The target is YhfE, a putative bacterial aminopeptidase.

Target sequence: MNLPELDLNGMISFLTELLETPSPTGFTEQAIQLCEEQLAQLPGIVLERTRKGALVATLPGETEGPWRALTAHVDTLGAMVKDIKYNGRLKLTKLGGFAWNTVEGEGVSVFNRFGDILRGSLLITQASAHIHGQDVSKSERSDDNMEVRLDARTKSDLDTLDLGIEVGDFVAFDPRVEKTEGFIRSRHLDDKACVACVIYAAKAIAAAGKKPKVNTVLHISNYEEVGHGAAAGIPPQVSELVAVDMAAVGDGQTSDEFHATLCVKDSGGPYHHGLSQRLRALAEEYRIPYKVDIYPFYGSDGGAFWRAGGDVAVALIGPGVDASHNYERTHTEALIATADWCLAYLLN

The starting design is a 91-residue minibinder: SRPYDKALMIPRHFHWRLEKDYGGGMSAGQRGAADALLDATDEFSRTPASKATLRAFQPRFRAVYAMLARDFTELRPRVAELRNHYEKAAA

This is the structural model for those sequences.
Amino acid sequence: MNLPELDLNGMISFLTELLETPSPTGFTEQAIQLCEEQLAQLPGIVLERTRKGALVATLPGETEGPWRALTAHVDTLGAMVKDIKYNGRLKLTKLGGFAWNTVEGEGVSVFNRFGDILRGSLLITQASAHIHGQDVSKSERSDDNMEVRLDARTKSDLDTLDLGIEVGDFVAFDPRVEKTEGFIRSRHLDDKACVACVIYAAKAIAAAGKKPKVNTVLHISNYEEVGHGAAAGIPPQVSELVAVDMAAVGDGQTSDEFHATLCVKDSGGPYHHGLSQRLRALAEEYRIPYKVDIYPFYGSDGGAFWRAGGDVAVALIGPGVDASHNYERTHTEALIATADWCLAYLLN
Amino acid sequence: SRPYDKALMIPRHFHWRLEKDYGGGMSAGQRGAADALLDATDEFSRTPASKATLRAFQPRFRAVYAMLARDFTELRPRVAELRNHYEKAAA
Repeated sequence: MNLPELDLNGMISFLTELLETPSPTGFTEQAIQLCEEQLAQLPGIVLERTRKGALVATLPGETEGPWRALTAHVDTLGAMVKDIKYNGRLKLTKLGGFAWNTVEGEGVSVFNRFGDILRGSLLITQASAHIHGQDVSKSERSDDNMEVRLDARTKSDLDTLDLGIEVGDFVAFDPRVEKTEGFIRSRHLDDKACVACVIYAAKAIAAAGKKPKVNTVLHISNYEEVGHGAAAGIPPQVSELVAVDMAAVGDGQTSDEFHATLCVKDSGGPYHHGLSQRLRALAEEYRIPYKVDIYPFYGSDGGAFWRAGGDVAVALIGPGVDASHNYERTHTEALIATADWCLAYLLN
Repeated sequence: SRPYDKALMIPRHFHWRLEKDYGGGMSAGQRGAADALLDATDEFSRTPASKATLRAFQPRFRAVYAMLARDFTELRPRVAELRNHYEKAAA
């Protein structure tokens, strides 16, 4: 039993473009448009937008039956302007859960309501070791001592407002995409790597002249990083939902950068046993390199869907990603394995 | 329009700063100047967004700047800054 061939070069090229397209939670339209463009030419596809800004792509199936869905999220960690300080620098509030030290020193983009992108750097307020000595290393990072210094001649809050920046503007952290020896280092591999896997699995089915087994929804969500992406927008015909989200690498974990992983339990409890066992059987049948893991501090759109009252079998798979919610890394082998697993699921 | 929107954002923010920094302790003159800024800004916000509106409100805002400079003497450099941003937008 041979799976359709993945367009690996196309998948990695699309992932790179998607990573370079800012999409902090709530500000995802440009990234959604990229996803829509990839899917628009697939035979028989129906593309819809939910009111909260998710993309819902419905692929016609080969046979009658209850529908299936794959969901992956395109929103990322980011920030929002909380205050414009007297000296023209910006106080931020977080979008999603991360520690400020993981993004300290990054280049950032601020998006004003006029469609301008203003560049700057994310600094601790007392950033120079030559001025502040050991206080630079000893100060605990918080919303009160992190700031954006804009690449502009802003001496005051009024100067910054004159750039069109205001409270509520979105801030994106630079992804810093690096590719060497089959590894990919970047912010936002959570969950853009999975979006690429899902989209390119669908493209491989279409390129082979095939259809999914049953009518299938690809749900590309917004707001997952704040806990409610797939809480709405999954069509009522769907009877199985597979969340595709990064598999956390770390001490005590079986997940690694070279495998896809089935997560059988996270902070929200166990995933659906029967669907998880079917996914495991498919990985074994198609010789997909996979691991089985459990994450102690993890939630997904699968859990959000269940908490919202979804009465659907839910499972979770994804590629091994190290340093999640930090400057992440993976290997293309994990992405291939994850996309192949999506293919095996969709075709059977 | 961008010039109009910026010309609205800046005095709104300036008024918010006045209330934050002085609100519990304003003299009657200071209260009058802060209220004049709010009233001018609110009326501006209800007028169509255009360059003509910017120019039409120049005399009104210039009178407000004079009141602010008179009653918030320590803020005179900031009042000049407020004026310069509006004048640039209206030019």

The site on the target comprises a helix running from D157 to L163, strand residues D83 to K85 and D116, and loops carrying Y86, R113, F114, S156 and G164 to V167. The binder faces it with helices 1 and 4. All structures and outcomes here come from comparing computed models, with nothing measured.

Each trial changes the baseline, the best design so far. Substitutions are always in the binder.

## Trial 1: position 14

The binder's F14, in helix 1, rests against the target's L158. What follows from F to L at position 14?

The design ranks far lower. L14 has no lasting contact with the target, and the binder's R17 loses its salt bridge to D157. Leucine is probably too short to replace the ring against L158.

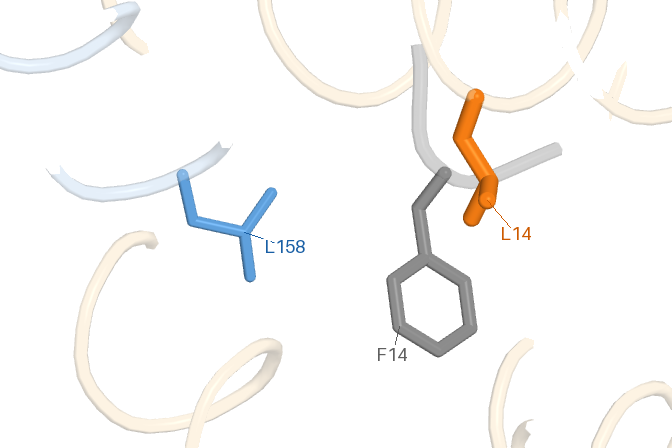
F to L at position 14 beside L158, with the old side chain gray, the new one orange and target residues blue. Here and below, any dashes link polar atoms that lie close in one sampled model; only those that persist from model to model count as bonds in the text.

## Trial 2: position 17

R17, in helix 1, pairs with the target's D157, lies against Y86 and hydrogen-bonds to the I84 backbone. How does R to K at position 17 fare?

It outperforms in silico and becomes the baseline. K17 keeps the I84 and Y86 contacts but pairs with D83 instead. That may share out the charges better, since the binder's R78 already serves D157.

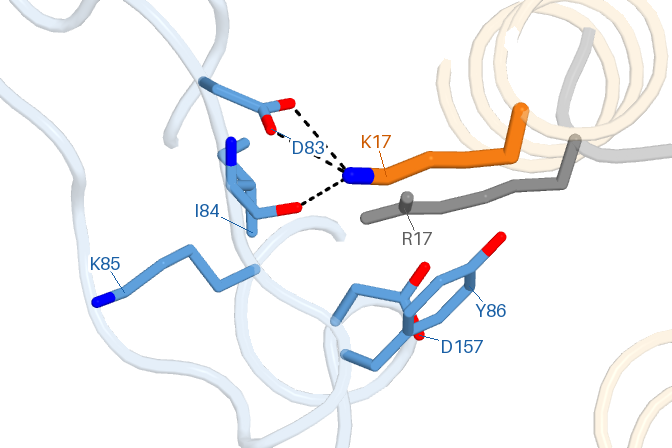
R to K at position 17, with target residues D83 to Y86 and D157.

## Trial 3: positions 5, 16, 71 and 81

D5 touches the target's F114, while W16 and D71 have no stable partners. E81, in helix 4, hydrogen-bonds to S156 and meets L158 near the like-charged D159. What about D to L at position 5, W to R at 16, D to N at 71 and E to D at 81?

The set is computed to be favorable and is carried forward. L5 offers F114 a nonpolar surface, R16 forms a salt bridge with D83, N71 stays out of contact, and D81 keeps its predecessor's partners. The first two changes seem chemically apt, but none can be credited alone.

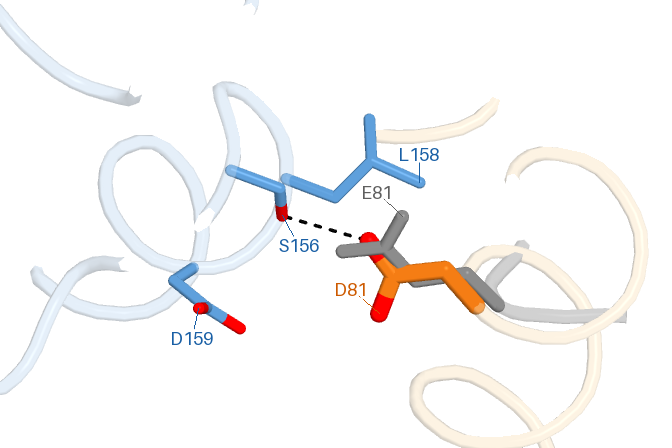
E to D at position 81, with the target's S156, L158 and D159.

## Trial 4: positions 2, 10, 14 and 20

In helix 1, R2 engages the target's F114 and D116, I10 sits against L158, L161 and D162, F14 meets L158, and K20 pairs with D83. What comes of R to Q at position 2, I to V at 10, F to M at 14 and K to M at 20?

Together they are predicted to diminish binding sharply. Q2 still touches F114 but forms no salt bridge or backbone hydrogen bond. V10 misses D162, M14 leaves L158, and M20 only grazes D83. Lost charge pairs and thinner packing could both contribute.

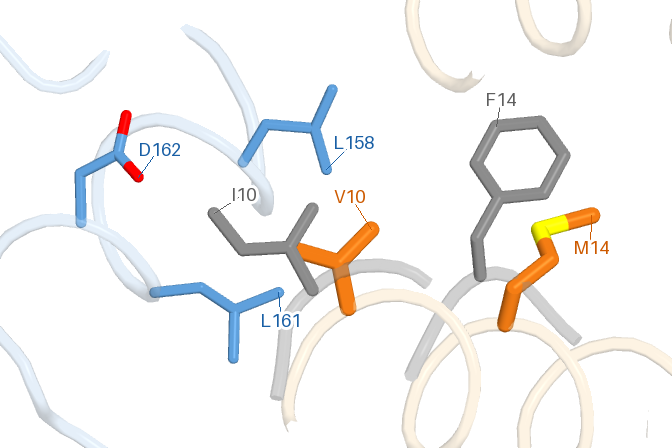
I to V at position 10 and F to M at 14, with the target's L158, L161 and D162.

## Trial 5: position 10

I10 lies against L158, L161 and D162 on the target helix. What does I to L at position 10 do?

This substitution underperforms in silico. L10 reaches only L158, and the binder's F14 loses its own contact there. The two side chains are isomers, so the position of the branch appears to matter.

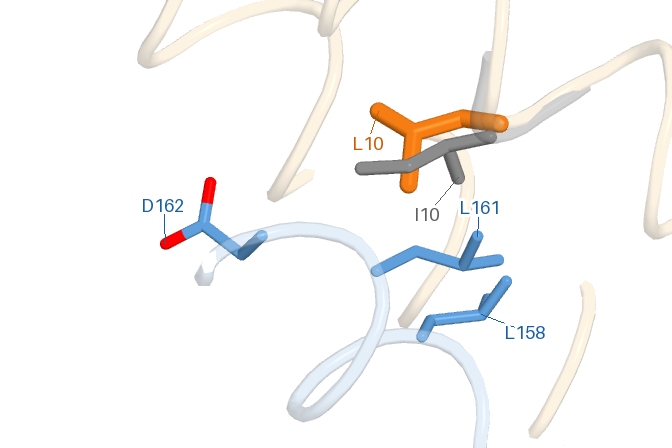
I to L at position 10, with the target's L158, L161 and D162.

## Trial 6: position 17

K17 contacts the target's D83, the I84 backbone and Y86. How does K to L at position 17 compare?

It is predicted to be very harmful. L17 retains only Y86, and the binder's I10 and F14 come away from L158. Without an amino group, leucine can supply neither the salt bridge nor the hydrogen bond, which likely anchor this end of helix 1.

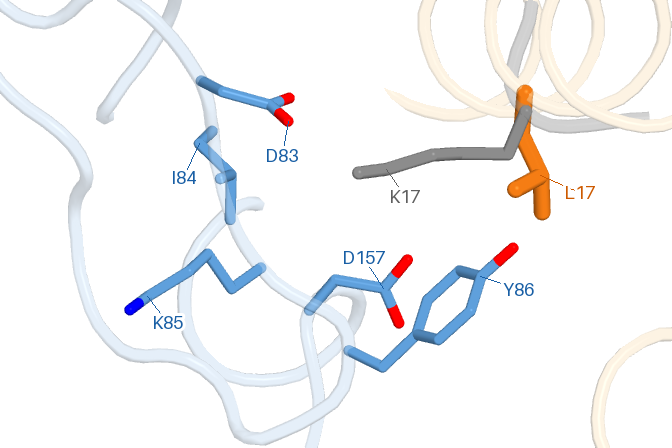
K to L at position 17, with target residues D83 to Y86 and D157.

## Trial 7: position 17

With K17 still paired to the target's D83 and touching I84 and Y86, what is the effect of K to R at position 17 on the current baseline?

Arginine ranks lower. It keeps those contacts and adds a salt bridge to D157, but the binder's M9 leaves L161 and its L82 leaves L158. The bulkier tip may disturb packing elsewhere by more than the extra bridge repays.

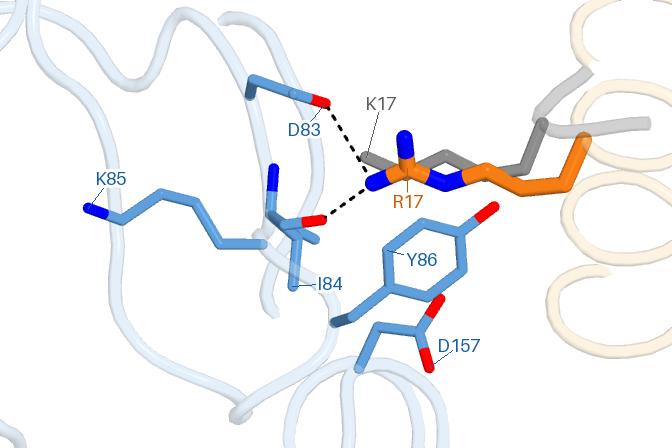
K to R at position 17, with target residues D83 to Y86 and D157.

## Trial 8: position 11

P11 sits within helix 1 and has no regular contact with the target. What happens with P to L at position 11?

The substitution is predicted to be helpful and joins the baseline. L11 gains no partner, so contacts do not explain the result. Proline lacks the backbone NH used in helical hydrogen bonding, and replacing it may steady the helix that carries I10 and F14.

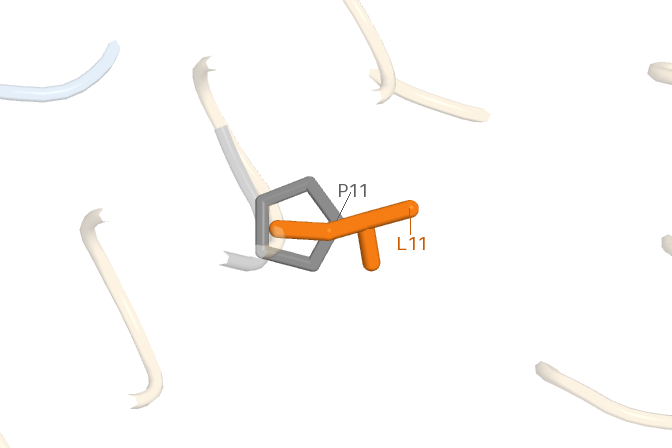
P to L at position 11, with no target residue near enough to draw.

## Trial 9: positions 6, 17, 81 and 85

K6 touches the target's F114 and D162, hydrogen-bonding to the latter's backbone. K17 holds D83, I84 and Y86. In helix 4, D81 meets S156 and L158, while H85 touches L158 and D162 and hydrogen-bonds to D159. What results from K to E at position 6, K to P at 17, D to E at 81 and H to Y at 85?

The combination is computed to be strongly unfavorable. E6 loses the hydrogen bond and puts a negative charge beside D162. P17 retains only Y86 and may distort the helix. E81 and Y85 keep their predecessors' hydrogen bonds, so suspicion falls on the helix 1 changes, though neither is isolated.

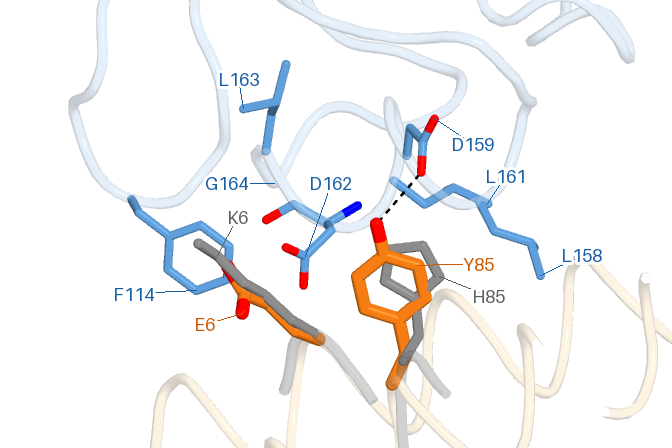
K to E at position 6 and H to Y at 85, with target residues including F114, L158, D159 and D162.

## Trial 10: position 10

I10 covers the target's L158 and L161 and reaches D162. Where does I to N at position 10 leave the design?

It ranks far lower. As with leucine, only the L158 contact survives, and the binder's F14 disengages. The larger penalty plausibly comes from setting a polar amide against a nonpolar patch.

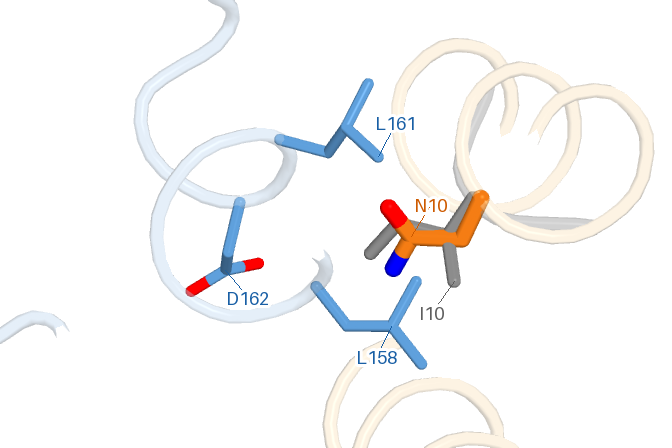
I to N at position 10, with the target's L158, L161 and D162.

## Trial 11: position 85

H85 lies along the target's L158, D159 and D162, with a hydrogen bond to D159. How does H to M at position 85 perform?

Methionine is predicted to diminish binding. It touches L158 and D159 but loses D162 and the hydrogen bond, while the binder's D81 releases S156 and L158. This acidic edge seems to prefer a side chain that can donate a hydrogen bond.

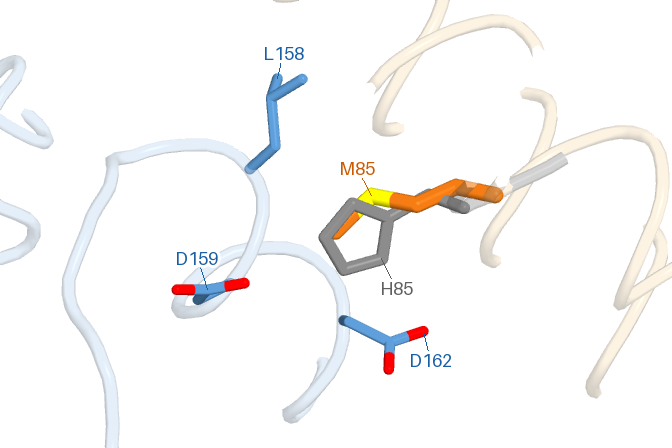
H to M at position 85, with the target's L158, D159 and D162.

## Trial 12: position 85

The H85 ring both contacts that stretch of target helix and hydrogen-bonds to D159. What about another ring, with H to F at position 85?

Phenylalanine underperforms in silico too. It touches L158, D159 and D162, but the hydrogen bond is gone and the binder's D81 again disengages. Both methionine and phenylalanine lack a donor, which suggests that packing alone is insufficient here.

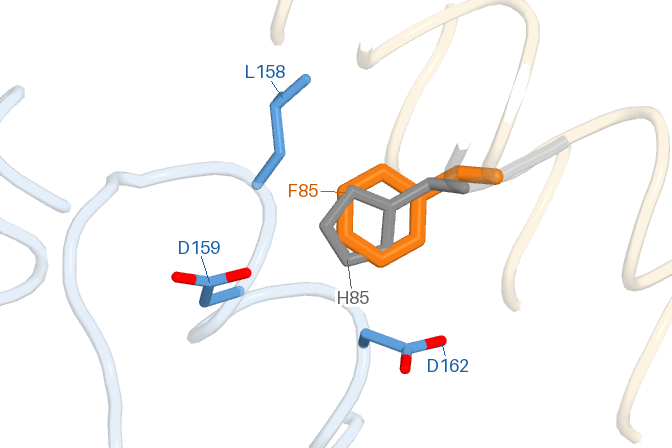
H to F at position 85, with the target's L158, D159 and D162.

## Trial 13: positions 2, 20, 21 and 78

R2 engages the target's F114 and D116, K20 now just brushes D83, and D21 hydrogen-bonds to Y86. R78, in helix 4, touches Y86 and pairs with D157. What follows from R to K at position 2, K to Y at 20, D to E at 21 and R to Y at 78?

The set is computed to be unfavorable. K2 keeps the D116 salt bridge but drops the hydrogen bond to the F114 backbone. Y20 has no partner, and E21 behaves like D21. Y78 adds packing on D157 and L158 but trades the salt bridge for a hydrogen bond. The losses at positions 2 and 78 are plausible causes, though they cannot be separated.

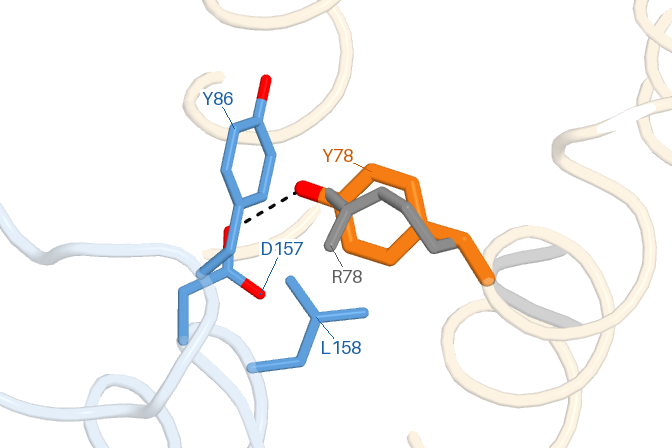
R to Y at position 78, with the target's Y86, D157 and L158.

## Trial 14: position 5

L5, early in helix 1, leans on the target's F114. What does L to V at position 5 bring?

It is predicted to be harmless but no real gain, so L5 stays. V5 touches R113 as well as F114, while the binder's M9 loses F114. These small shifts may cancel.

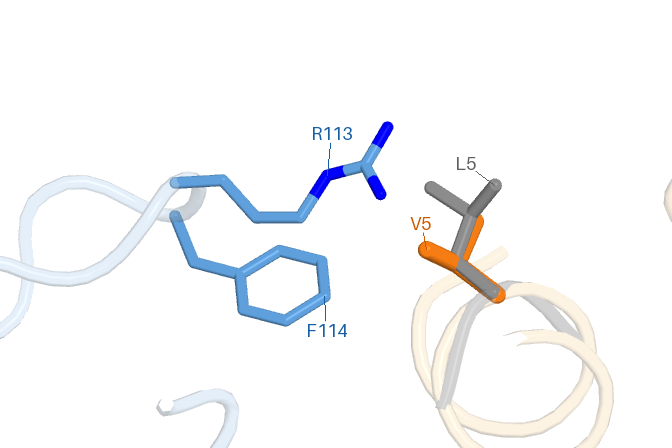
L to V at position 5, with the target's R113 and F114.

## Trial 15: position 9

M9, in helix 1, nestles among the target's F114, L161, G164 and E166. How does M to R at position 9 turn out?

The substitution is predicted to be severely harmful. R9 forms a salt bridge with E166 but gives up methionine's packing and approaches the positive R113. The binder's F14 also leaves L158. One charge pair apparently cannot offset that repulsion and the lost nonpolar contact.

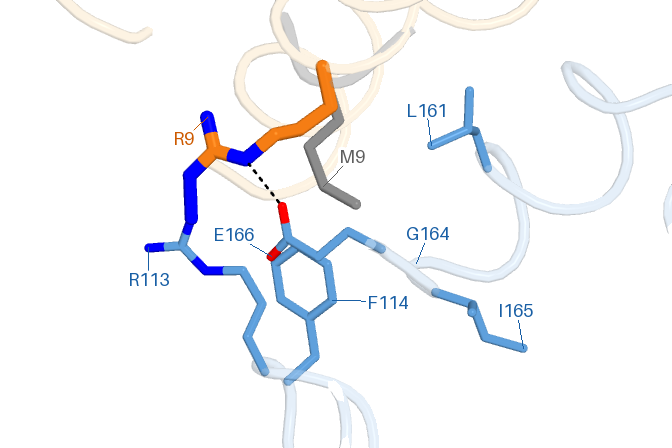
M to R at position 9, with target residues including R113, F114, L161 and E166.

## What the predictions favor

The best design is the baseline from trial 8, which carries L5, L11, R16, K17, N71 and D81. It ranks far higher than the start, with a confidently predicted interface.

Final sequence: SRPYLKALMILRHFHRKLEKDYGGGMSAGQRGAADALLDATDEFSRTPASKATLRAFQPRFRAVYAMLARNFTELRPRVADLRNHYEKAAA

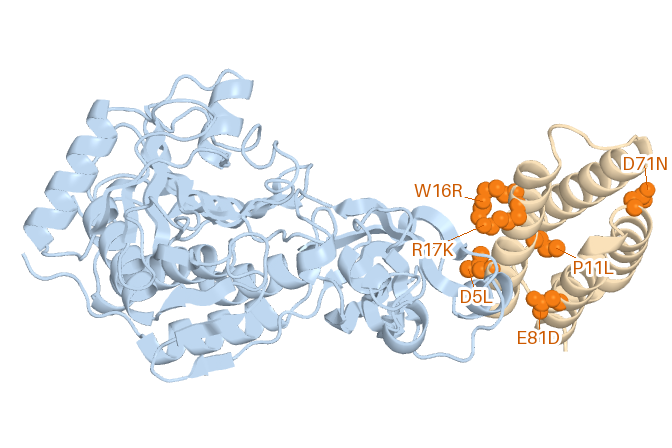
The final complex, with the target pale blue, the binder pale orange and side chains that differ from the start as orange spheres.

The predictions favor a nonpolar center on helix 1: methionine at position 9 against the target's F114 and L161, isoleucine at 10 across L158 and L161, and phenylalanine at 14 on L158. Position 5 accepts leucine or valine, and position 11 does better with leucine than proline.

Around that center, the target's acidic residues suit positive charges and hydrogen-bond donors. Lysine is preferred at binder position 17, for D83 and the I84 backbone, and histidine at 85, for D159. The binder's R2, K6 and R78 also look worth keeping, although they change only in groups.

The models argue against arginine at position 9, asparagine or even leucine at 10, a smaller side chain at 14, and nonpolar replacements at 17 or 85. An added salt bridge is no assured gain when it costs packing.